# Mutating a nanobody against a BON domain-containing protein

The target is a BON domain-containing protein from the Terrabacteria group, possibly a single domain of it. The site spans a helix, neighbouring strands and their connecting loops.

Target sequence: MNTTRSIRITVRGRLSGHLAATFDGMTLVRGTGVTQLVGEVADQAHLHGLLSRVRDLGLELESVVVADPEPARPDREA

Starting nanobody: QVQLVESGGGLVQAGGSLRLSCAASGYTSSILTMGWFRQAPGKEREGVAAMLIGLDVALYADSVKGRFTISRDKGKNTVYLQMDSLKPEDTATYYCAAFILENGRLQGEHWGQGTQVTVSS

Co-folded model of the target and the binder:
């Protein structure tokens, strides 16, 4: 089957845009009191790198879940 | 305090199969991931496969997709790596690794001692 998974990593607190950019392939979505990192994770090394970053930054990990894939939106929405 | 023990390595001819096991013991209640890395002499360690234990999501390196399968024994903290269609370039020491989540924090990455896989041409 497909090996690609869309993953949502939720950490407590706010990540600066600079630090969020170090999470390769992830889109930052800020919420109340949390930051979500959402993106497709295609292989083991990508997953490992993301989790290692969470650990190295000392972030409080709230959840890791499979998320529905987001369709591409190259144009502005109406 | 988590201990990881690998087994199942050995010598095999190209095209053959091996099955690696990794059993976790000790304080295992919050294992987030278990997976496999490998390192050949003179090369950097590379990821092979990983499983998010609570979600049953398996991810692989591109070089092993379609040939290797990670699975787990439900009810146990044991994961397996079924390796089929083995090639000489799969020769390496294979290490089991785990991320442990405690009190909302990922506690260090835990590693086993490794098991040798040698694939002869």
């Amino acid at each position: 089957m497909n090996t690609t998974r869309s993953i949502r990593i939720t950490v407590r607190g706010r990540l600066s845009g600079h630090l969020a950019a170090t999470f390769d392939g992830m889109t930052l979505v800020r919420g109340t009191g949390v930051t979500q990192l959402v993106g497709e994770v295609a292989d083991q090394a990508h997953l490992h790198g993301l989790l290692s970053r969470v650990r190295d930054l000392g972030l409080e990990l709230e959840s890791v879940v499979v998320a529905d894939p987001e369709p591409a939106r190259p144009d502005r929405e109406a | 305090q988590v201990q990881l023990v690998e087994s199942g390595g050995g010598l095999v001819q190209a095209g053959g199969s091996l099955r690696l096991s990794c059993a976790a013991s000790g304080y295992t209640s919050s294992i987030l991931t278990m997976g496999w890395f490998r390192q050949a002499p003179g090369k950097e360690r590379e990821g092979v496969a990983a499983m998010l234990i609570g979600l049953d999501v398996a991810l692989y390196a591109d070089s092993v997709k379609g040939r290797f399968t990670i699975s787990r024994d439900k009810g146990k903290n044991t994961v397996y790596l079924q390796m089929d269609s083995l090639k000489p370039e799969d020769t390496a020491t294979y290490y089991c690794a785990a991320f442990i989540l405690e009190n909302g924090r990922l506690q260090g990455e835990h590693w086993g001692q490794g098991t040798q896989v040698t694939v002869s041409s």

All structures and outcomes here are computed, and none has experimental backing. Numbering runs sequentially along each chain, with no antibody scheme. Mutations are always in the nanobody, and each variant is made from and compared with the incumbent, the best design so far.

Initially, the nanobody's CDR2 covers target L47, V64 and V65, while CDR3 reaches the helix around target L51 and the loop around target L61.

## L55F/F99P/Q107L

Against the target, the L55F/F99P/Q107L variant is predicted to perform far worse than the incumbent. No reliable pose emerges. In CDR2, L55 originally rests on target V64 and V65; in CDR3, F99 covers the helix and Q107 has no steady contact. Proline's loss of the aromatic ring is a plausible cause, but the effects are mixed together.

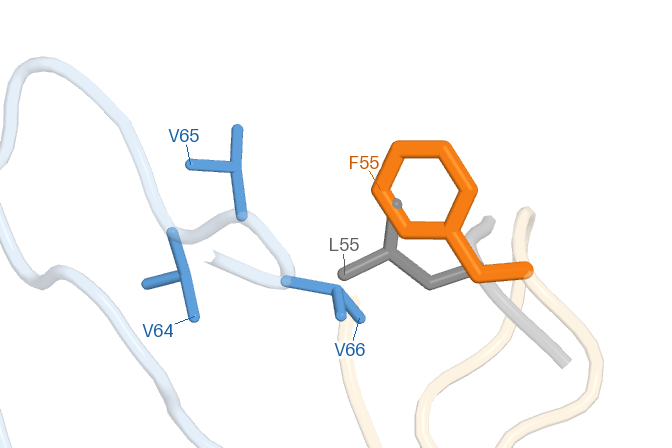
L55F overlaid on the earlier pose near target V64, V65 and V66, with the old side chain gray, the new orange and target residues blue. The close-ups each come from a single predicted structure, whose polar contacts are dashed; the discussion ignores those that don't recur across predictions.

## V57E

The interaction made by the V57E variant is predicted to lose strength against the incumbent. V57 in CDR2 only grazes target R5 and V66. Glutamate might conceivably pair with that arginine, yet its placement is uncertain, and such slight original contacts do not explain the loss.

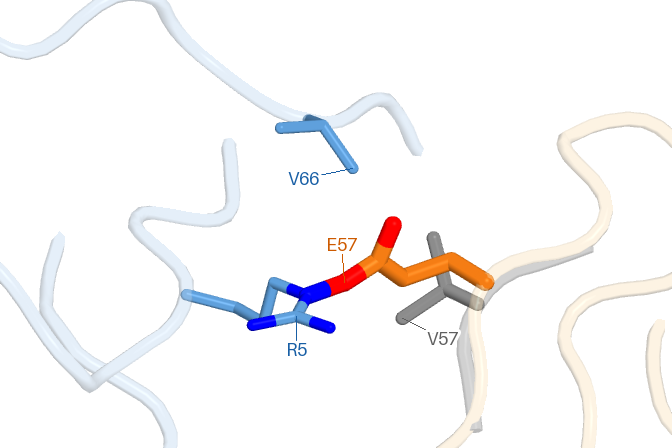
V57E beside target R5 and V66.

## L55Y/F99Q/L106E

Predicted binding after L55Y/F99Q/L106E is much weaker, with no dependable pose. F99 and L106, both in CDR3, share target L51 and R55. Making both polar probably strips the helix of its hydrophobic cover, though tyrosine at 55 may contribute.

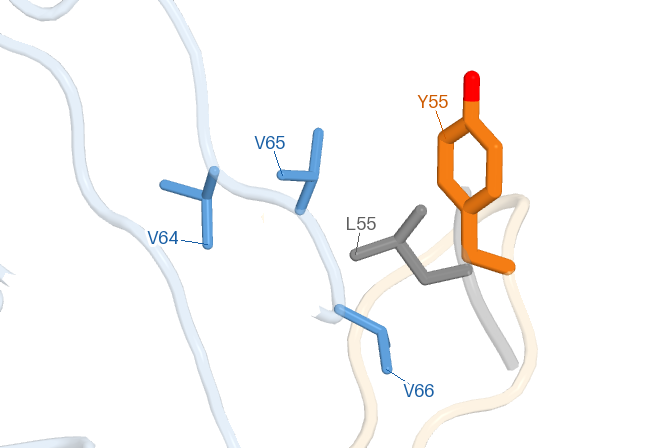
L55Y overlaid on the earlier pose near target V64, V65 and V66.

## F99P

Checked in silico, F99P looks like a major downgrade. Here the mutation stands alone. Phenylalanine lies across target H48, L51, S52 and R55, whereas the proline variant cannot be placed reliably. Proline likely fails to span that surface and may distort CDR3.

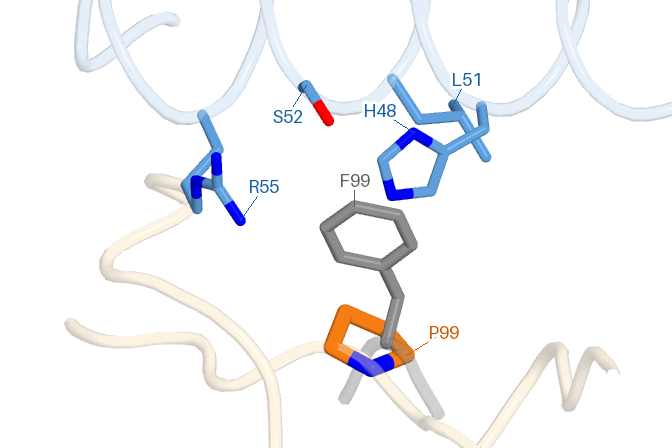
F99P overlaid on the earlier pose near target H48, L51, S52 and R55.

## L52P/V57N/G104K

Against the target, L52P/V57N/G104K is expected to perform far worse than the incumbent. Its pose is unresolved. L52 in CDR2 originally bridges target L47 and V64, V57 is peripheral, and G104 in CDR3 hydrogen-bonds backbone to backbone with target L61. Proline could disrupt the hydrophobic bridge, but no mutation is isolated.

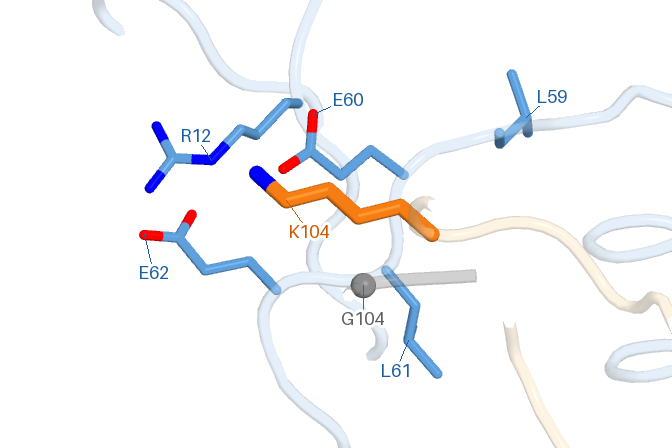
G104K overlaid on the earlier pose near target R12, E60, L61 and E62.

## L101P/G108H/E109L

The modelled interaction of L101P/G108H/E109L loses much of the incumbent's strength, and no trustworthy pose remains. In the incumbent's CDR3, L101 contacts target L61, G108 brushes target R55, and E109 hydrogen-bonds to target H48 and forms a salt bridge with R55. Leucine cannot make those polar bonds, though reshaping the loop with proline and histidine could matter as much.

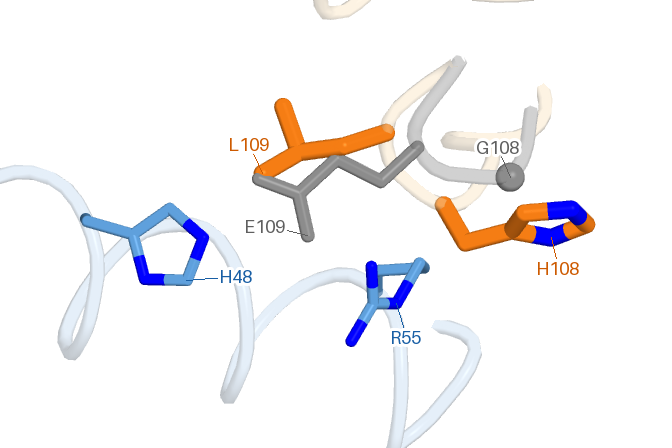
E109L and G108H overlaid on the earlier pose near target H48 and R55.

## L55Y/L59I/L106A

Binding after L55Y/L59I/L106A is predicted to be far weaker, without a settled pose. Alongside the change at 55, this alters CDR2's L59, which meets target V41, A42, D43 and L47, and truncates L106. Alanine probably leaves a gap against the helix, although blame may be shared.

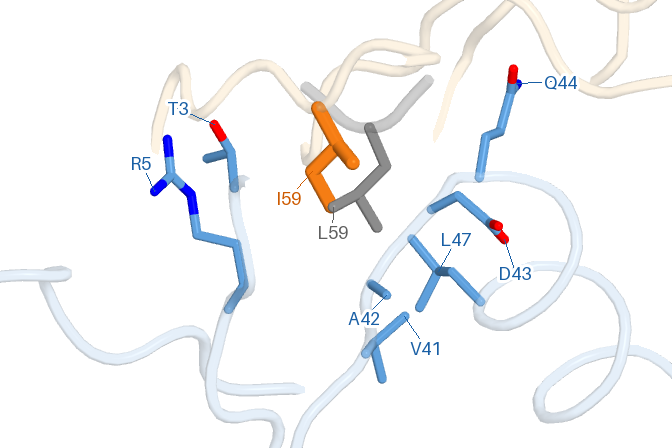
L59I among target V41, A42, D43 and L47.

## L106Q

In silico, L106Q looks like a severe downgrade. Leucine nestles among target L51, V54, R55 and L61; with glutamine, the complex is no longer modelled convincingly. The two side chains are similar in size, which suggests that this patch objects to burying a polar amide.

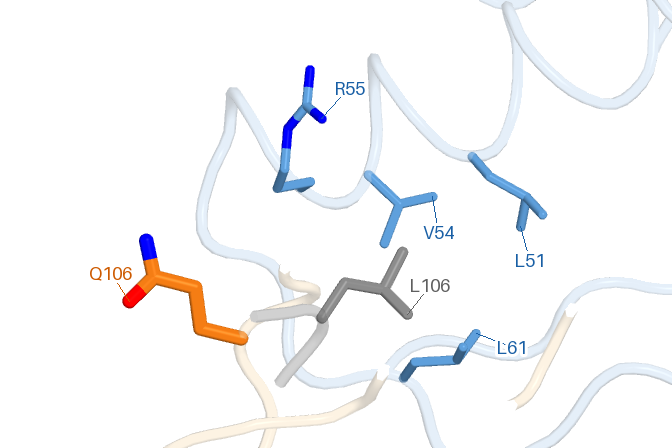
L106Q overlaid on the earlier pose near target L51, V54, R55 and L61.

## L32P/G104N/E109D

Against the target, L32P/G104N/E109D is predicted to perform worse than the incumbent. Its pose is doubtful. Proline replaces a CDR1 leucine touching target L51, asparagine restricts the backbone at 104, and aspartate shortens the reach toward target H48 and R55. Any of these could contribute.

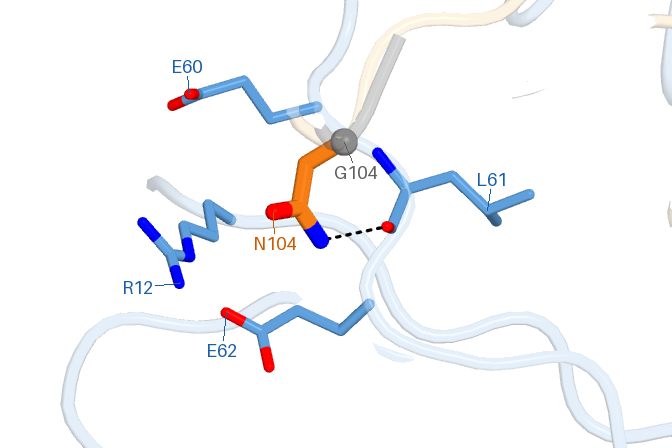
G104N beside target R12, E60, L61 and E62.

## L59H

The interaction made by L59H is computed to be far weaker than the incumbent's, with no credible pose. The nanobody's leucine fits against target V41, A42, D43 and L47. A flat, more polar histidine presumably suits this largely hydrophobic surface poorly, despite the nearby aspartate.

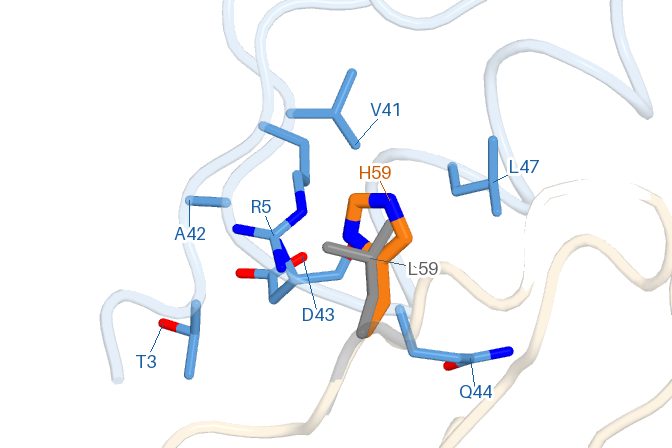
L59H overlaid on the earlier pose near target V41, A42, D43 and L47.

## L32P/L55F/L106Y

Expected binding after L32P/L55F/L106Y is much weaker, and the arrangement is uncertain. The replaced leucines all touch hydrophobic target residues, including L51 and V64. Aromatic rings may crowd these contacts, or proline may bend CDR1; the variant cannot distinguish these explanations.

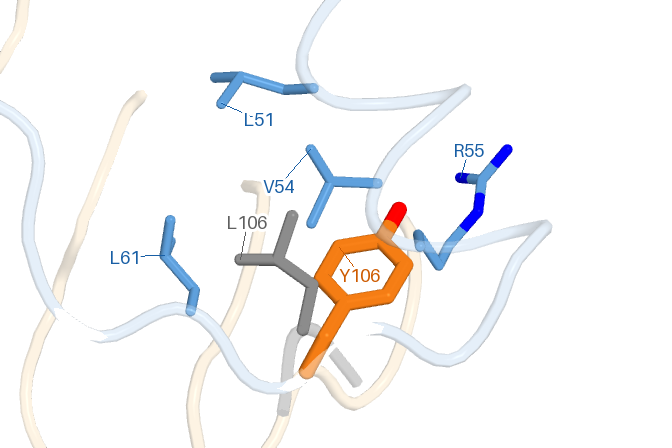
L106Y overlaid on the earlier pose near target L51, V54, R55 and L61.

## L52R/G104V/R105K

Checked computationally, L52R/G104V/R105K looks like a large downgrade, with no clear pose. Arginine puts charge where leucine met target L47 and V64, a likely penalty. However, valine also constrains position 104, and lysine replaces CDR3's R105, which contacts target E60 and hydrogen-bonds to the target G58 backbone.

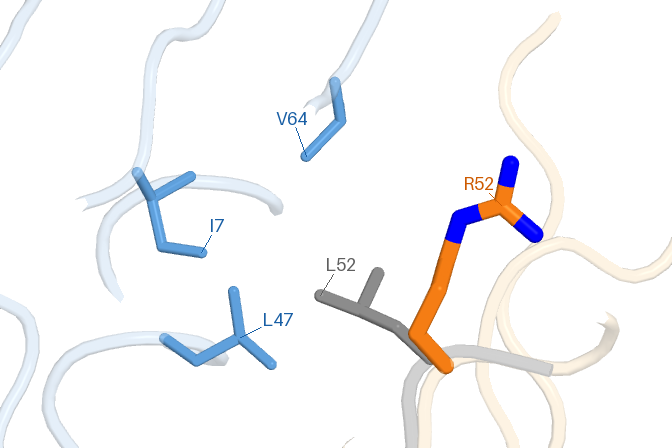
L52R overlaid on the earlier pose near target I7, L47 and V64.

## T33N/A50V/G104N

Against the target, T33N/A50V/G104N is predicted to perform far worse than the incumbent. It finds no reliable placement. T33 in CDR1 only skims target L51, while A50 in CDR2 sits against target Q44, where valine might be crowded. Asparagine at 104 again comes with other mutations, so its role remains unknown.

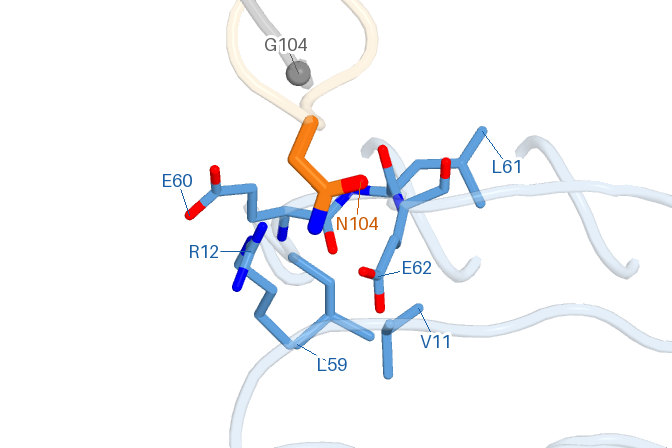
G104N overlaid on the earlier pose near target R12, E60, L61 and E62.

## G104R

The interaction made by G104R is predicted to gain strength over the incumbent. The backbone hydrogen bond to target L61 survives, and the new side chain lies against target R12 and E60. That added contact apparently outweighs the positive charge close to R12, so glycine is not required here. G104R becomes the incumbent.

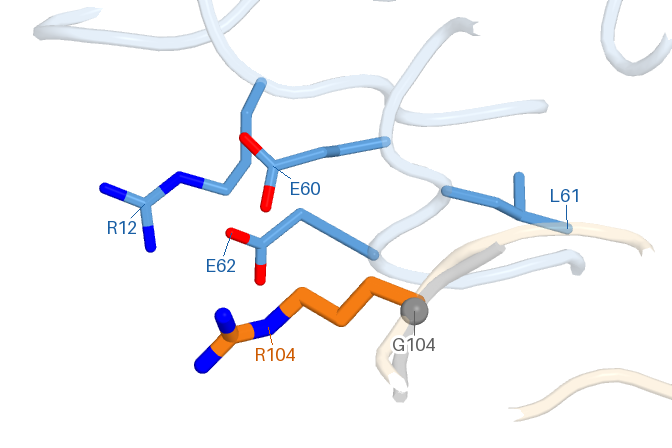
G104R beside target R12, E60, L61 and E62.

## S29F/L106I/E109P

Predicted binding after S29F/L106I/E109P is stronger. Isoleucine keeps leucine's contacts with target L51, V54, R55 and L61. Proline still touches target H48 but gives up the hydrogen bond, and CDR1 position 29 has no steady contact before or after.

Elsewhere, nanobody L32 shifts from target V64 to L61, nanobody A50 and L55 gain contact with target Q44 and V64 respectively, and framework Y60 loses its backbone bond to Q44. Framework D62 also leaves the like-charged target D43. That relief or a stiffer CDR3 might help, but no single mutation earns the credit. All three carry forward.

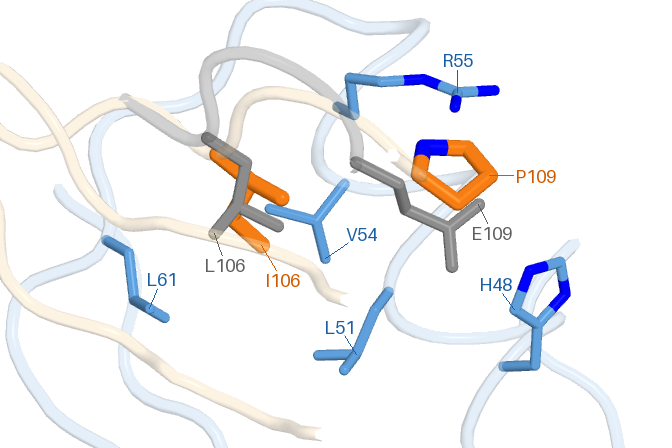
L106I and E109P beside target H48, L51, V54, R55 and L61.

## L55I/R104K/I106L

Checked in silico, L55I/R104K/I106L looks like an upgrade. Lysine keeps the backbone bond to target L61 but trades contact with target R12 and E60 for a salt bridge to target E62. Exchanging repulsion for attraction plausibly helps, though it is not tested alone.

Isoleucine at 55 keeps target V65 and V66 but releases V64, which nanobody L32 regains in place of target L61. The restored L106 touches target L51, V54 and R55, without L61. Nanobody Y60 recovers its bond to target Q44 as A50 loses contact there, and nanobody D62 again approaches target D43. This variant becomes the incumbent.

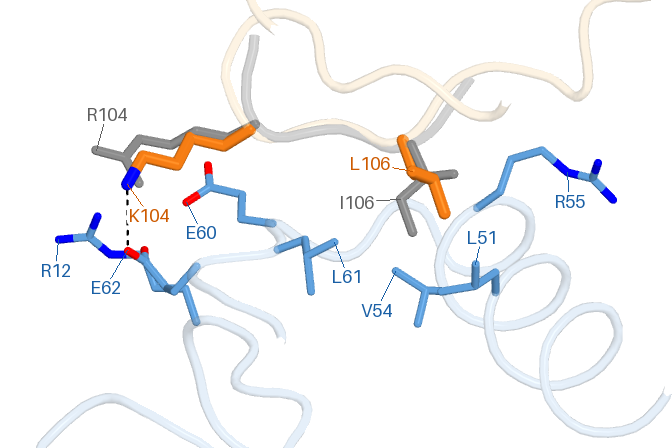
R104K and I106L near target R12, L51, V54, R55, L61 and E62.

## L32Y/L59I/L101V

Against the target, L32Y/L59I/L101V is predicted to perform far worse than the incumbent. Tyrosine keeps target V64 but swaps L51 for L61, which the shorter V101 now scarcely reaches. Isoleucine at 59 retains target V41, D43 and L47.

Nanobody Y60 loses its bond to target Q44, and R105 its contact with target E60. New contacts from nanobody F37, A49 and A50 to Q44 evidently do not compensate. Disturbed packing around target L51 and L61 is a reasonable suspect.

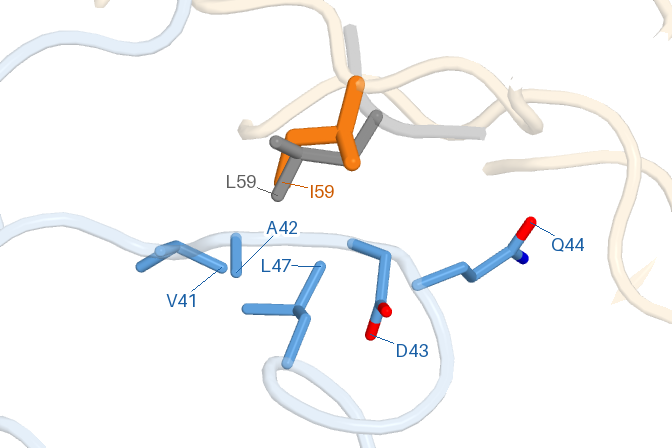
L59I among target V41, A42, D43, Q44 and L47.

## What this target wants from a binder

The best design carries S29F/L55I/G104K/E109P. It is predicted to bind far better than the start, with a confidently modelled interface.

Final nanobody: QVQLVESGGGLVQAGGSLRLSCAASGYTFSILTMGWFRQAPGKEREGVAAMLIGIDVALYADSVKGRFTISRDKGKNTVYLQMDSLKPEDTATYYCAAFILENKRLQGPHWGQGTQVTVSS

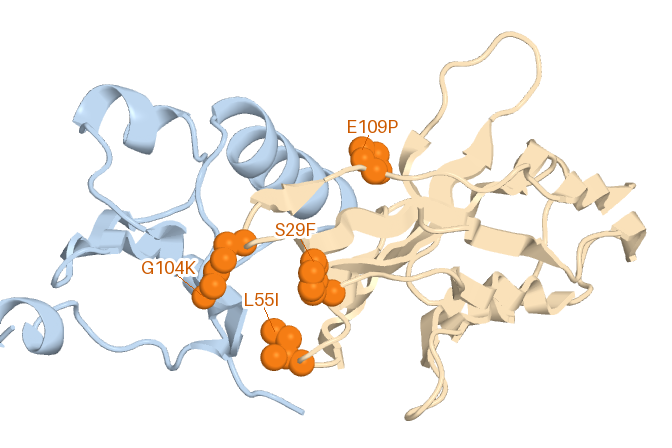
The final complex, with the target pale blue, the nanobody pale orange and side chains that differ from the start as orange spheres.

The predictions favor hydrophobic cover on the target helix: phenylalanine at nanobody 99 over target H48 and L51, and leucine or isoleucine at 106 against target L51, V54 and R55. Leucine at nanobody 59 suits target V41 and L47. With less direct evidence, they favor leucines at 32, 52 and 101, and leucine or isoleucine at 55, covering target L51, L61 and the strand valines.

At the rim, they favor a long, positive side chain at nanobody 104, with its backbone bonded to target L61; lysine can also pair with target E62. R105 stays beside target G58 and E60, while position 109 needs no negative charge.

The clearest things to avoid are proline at 99, glutamine at 106, histidine at 59 and glutamate at 57. Aromatic replacements at 32, 55 and 106 appear only in poorer combinations, so they are suspect but individually untested.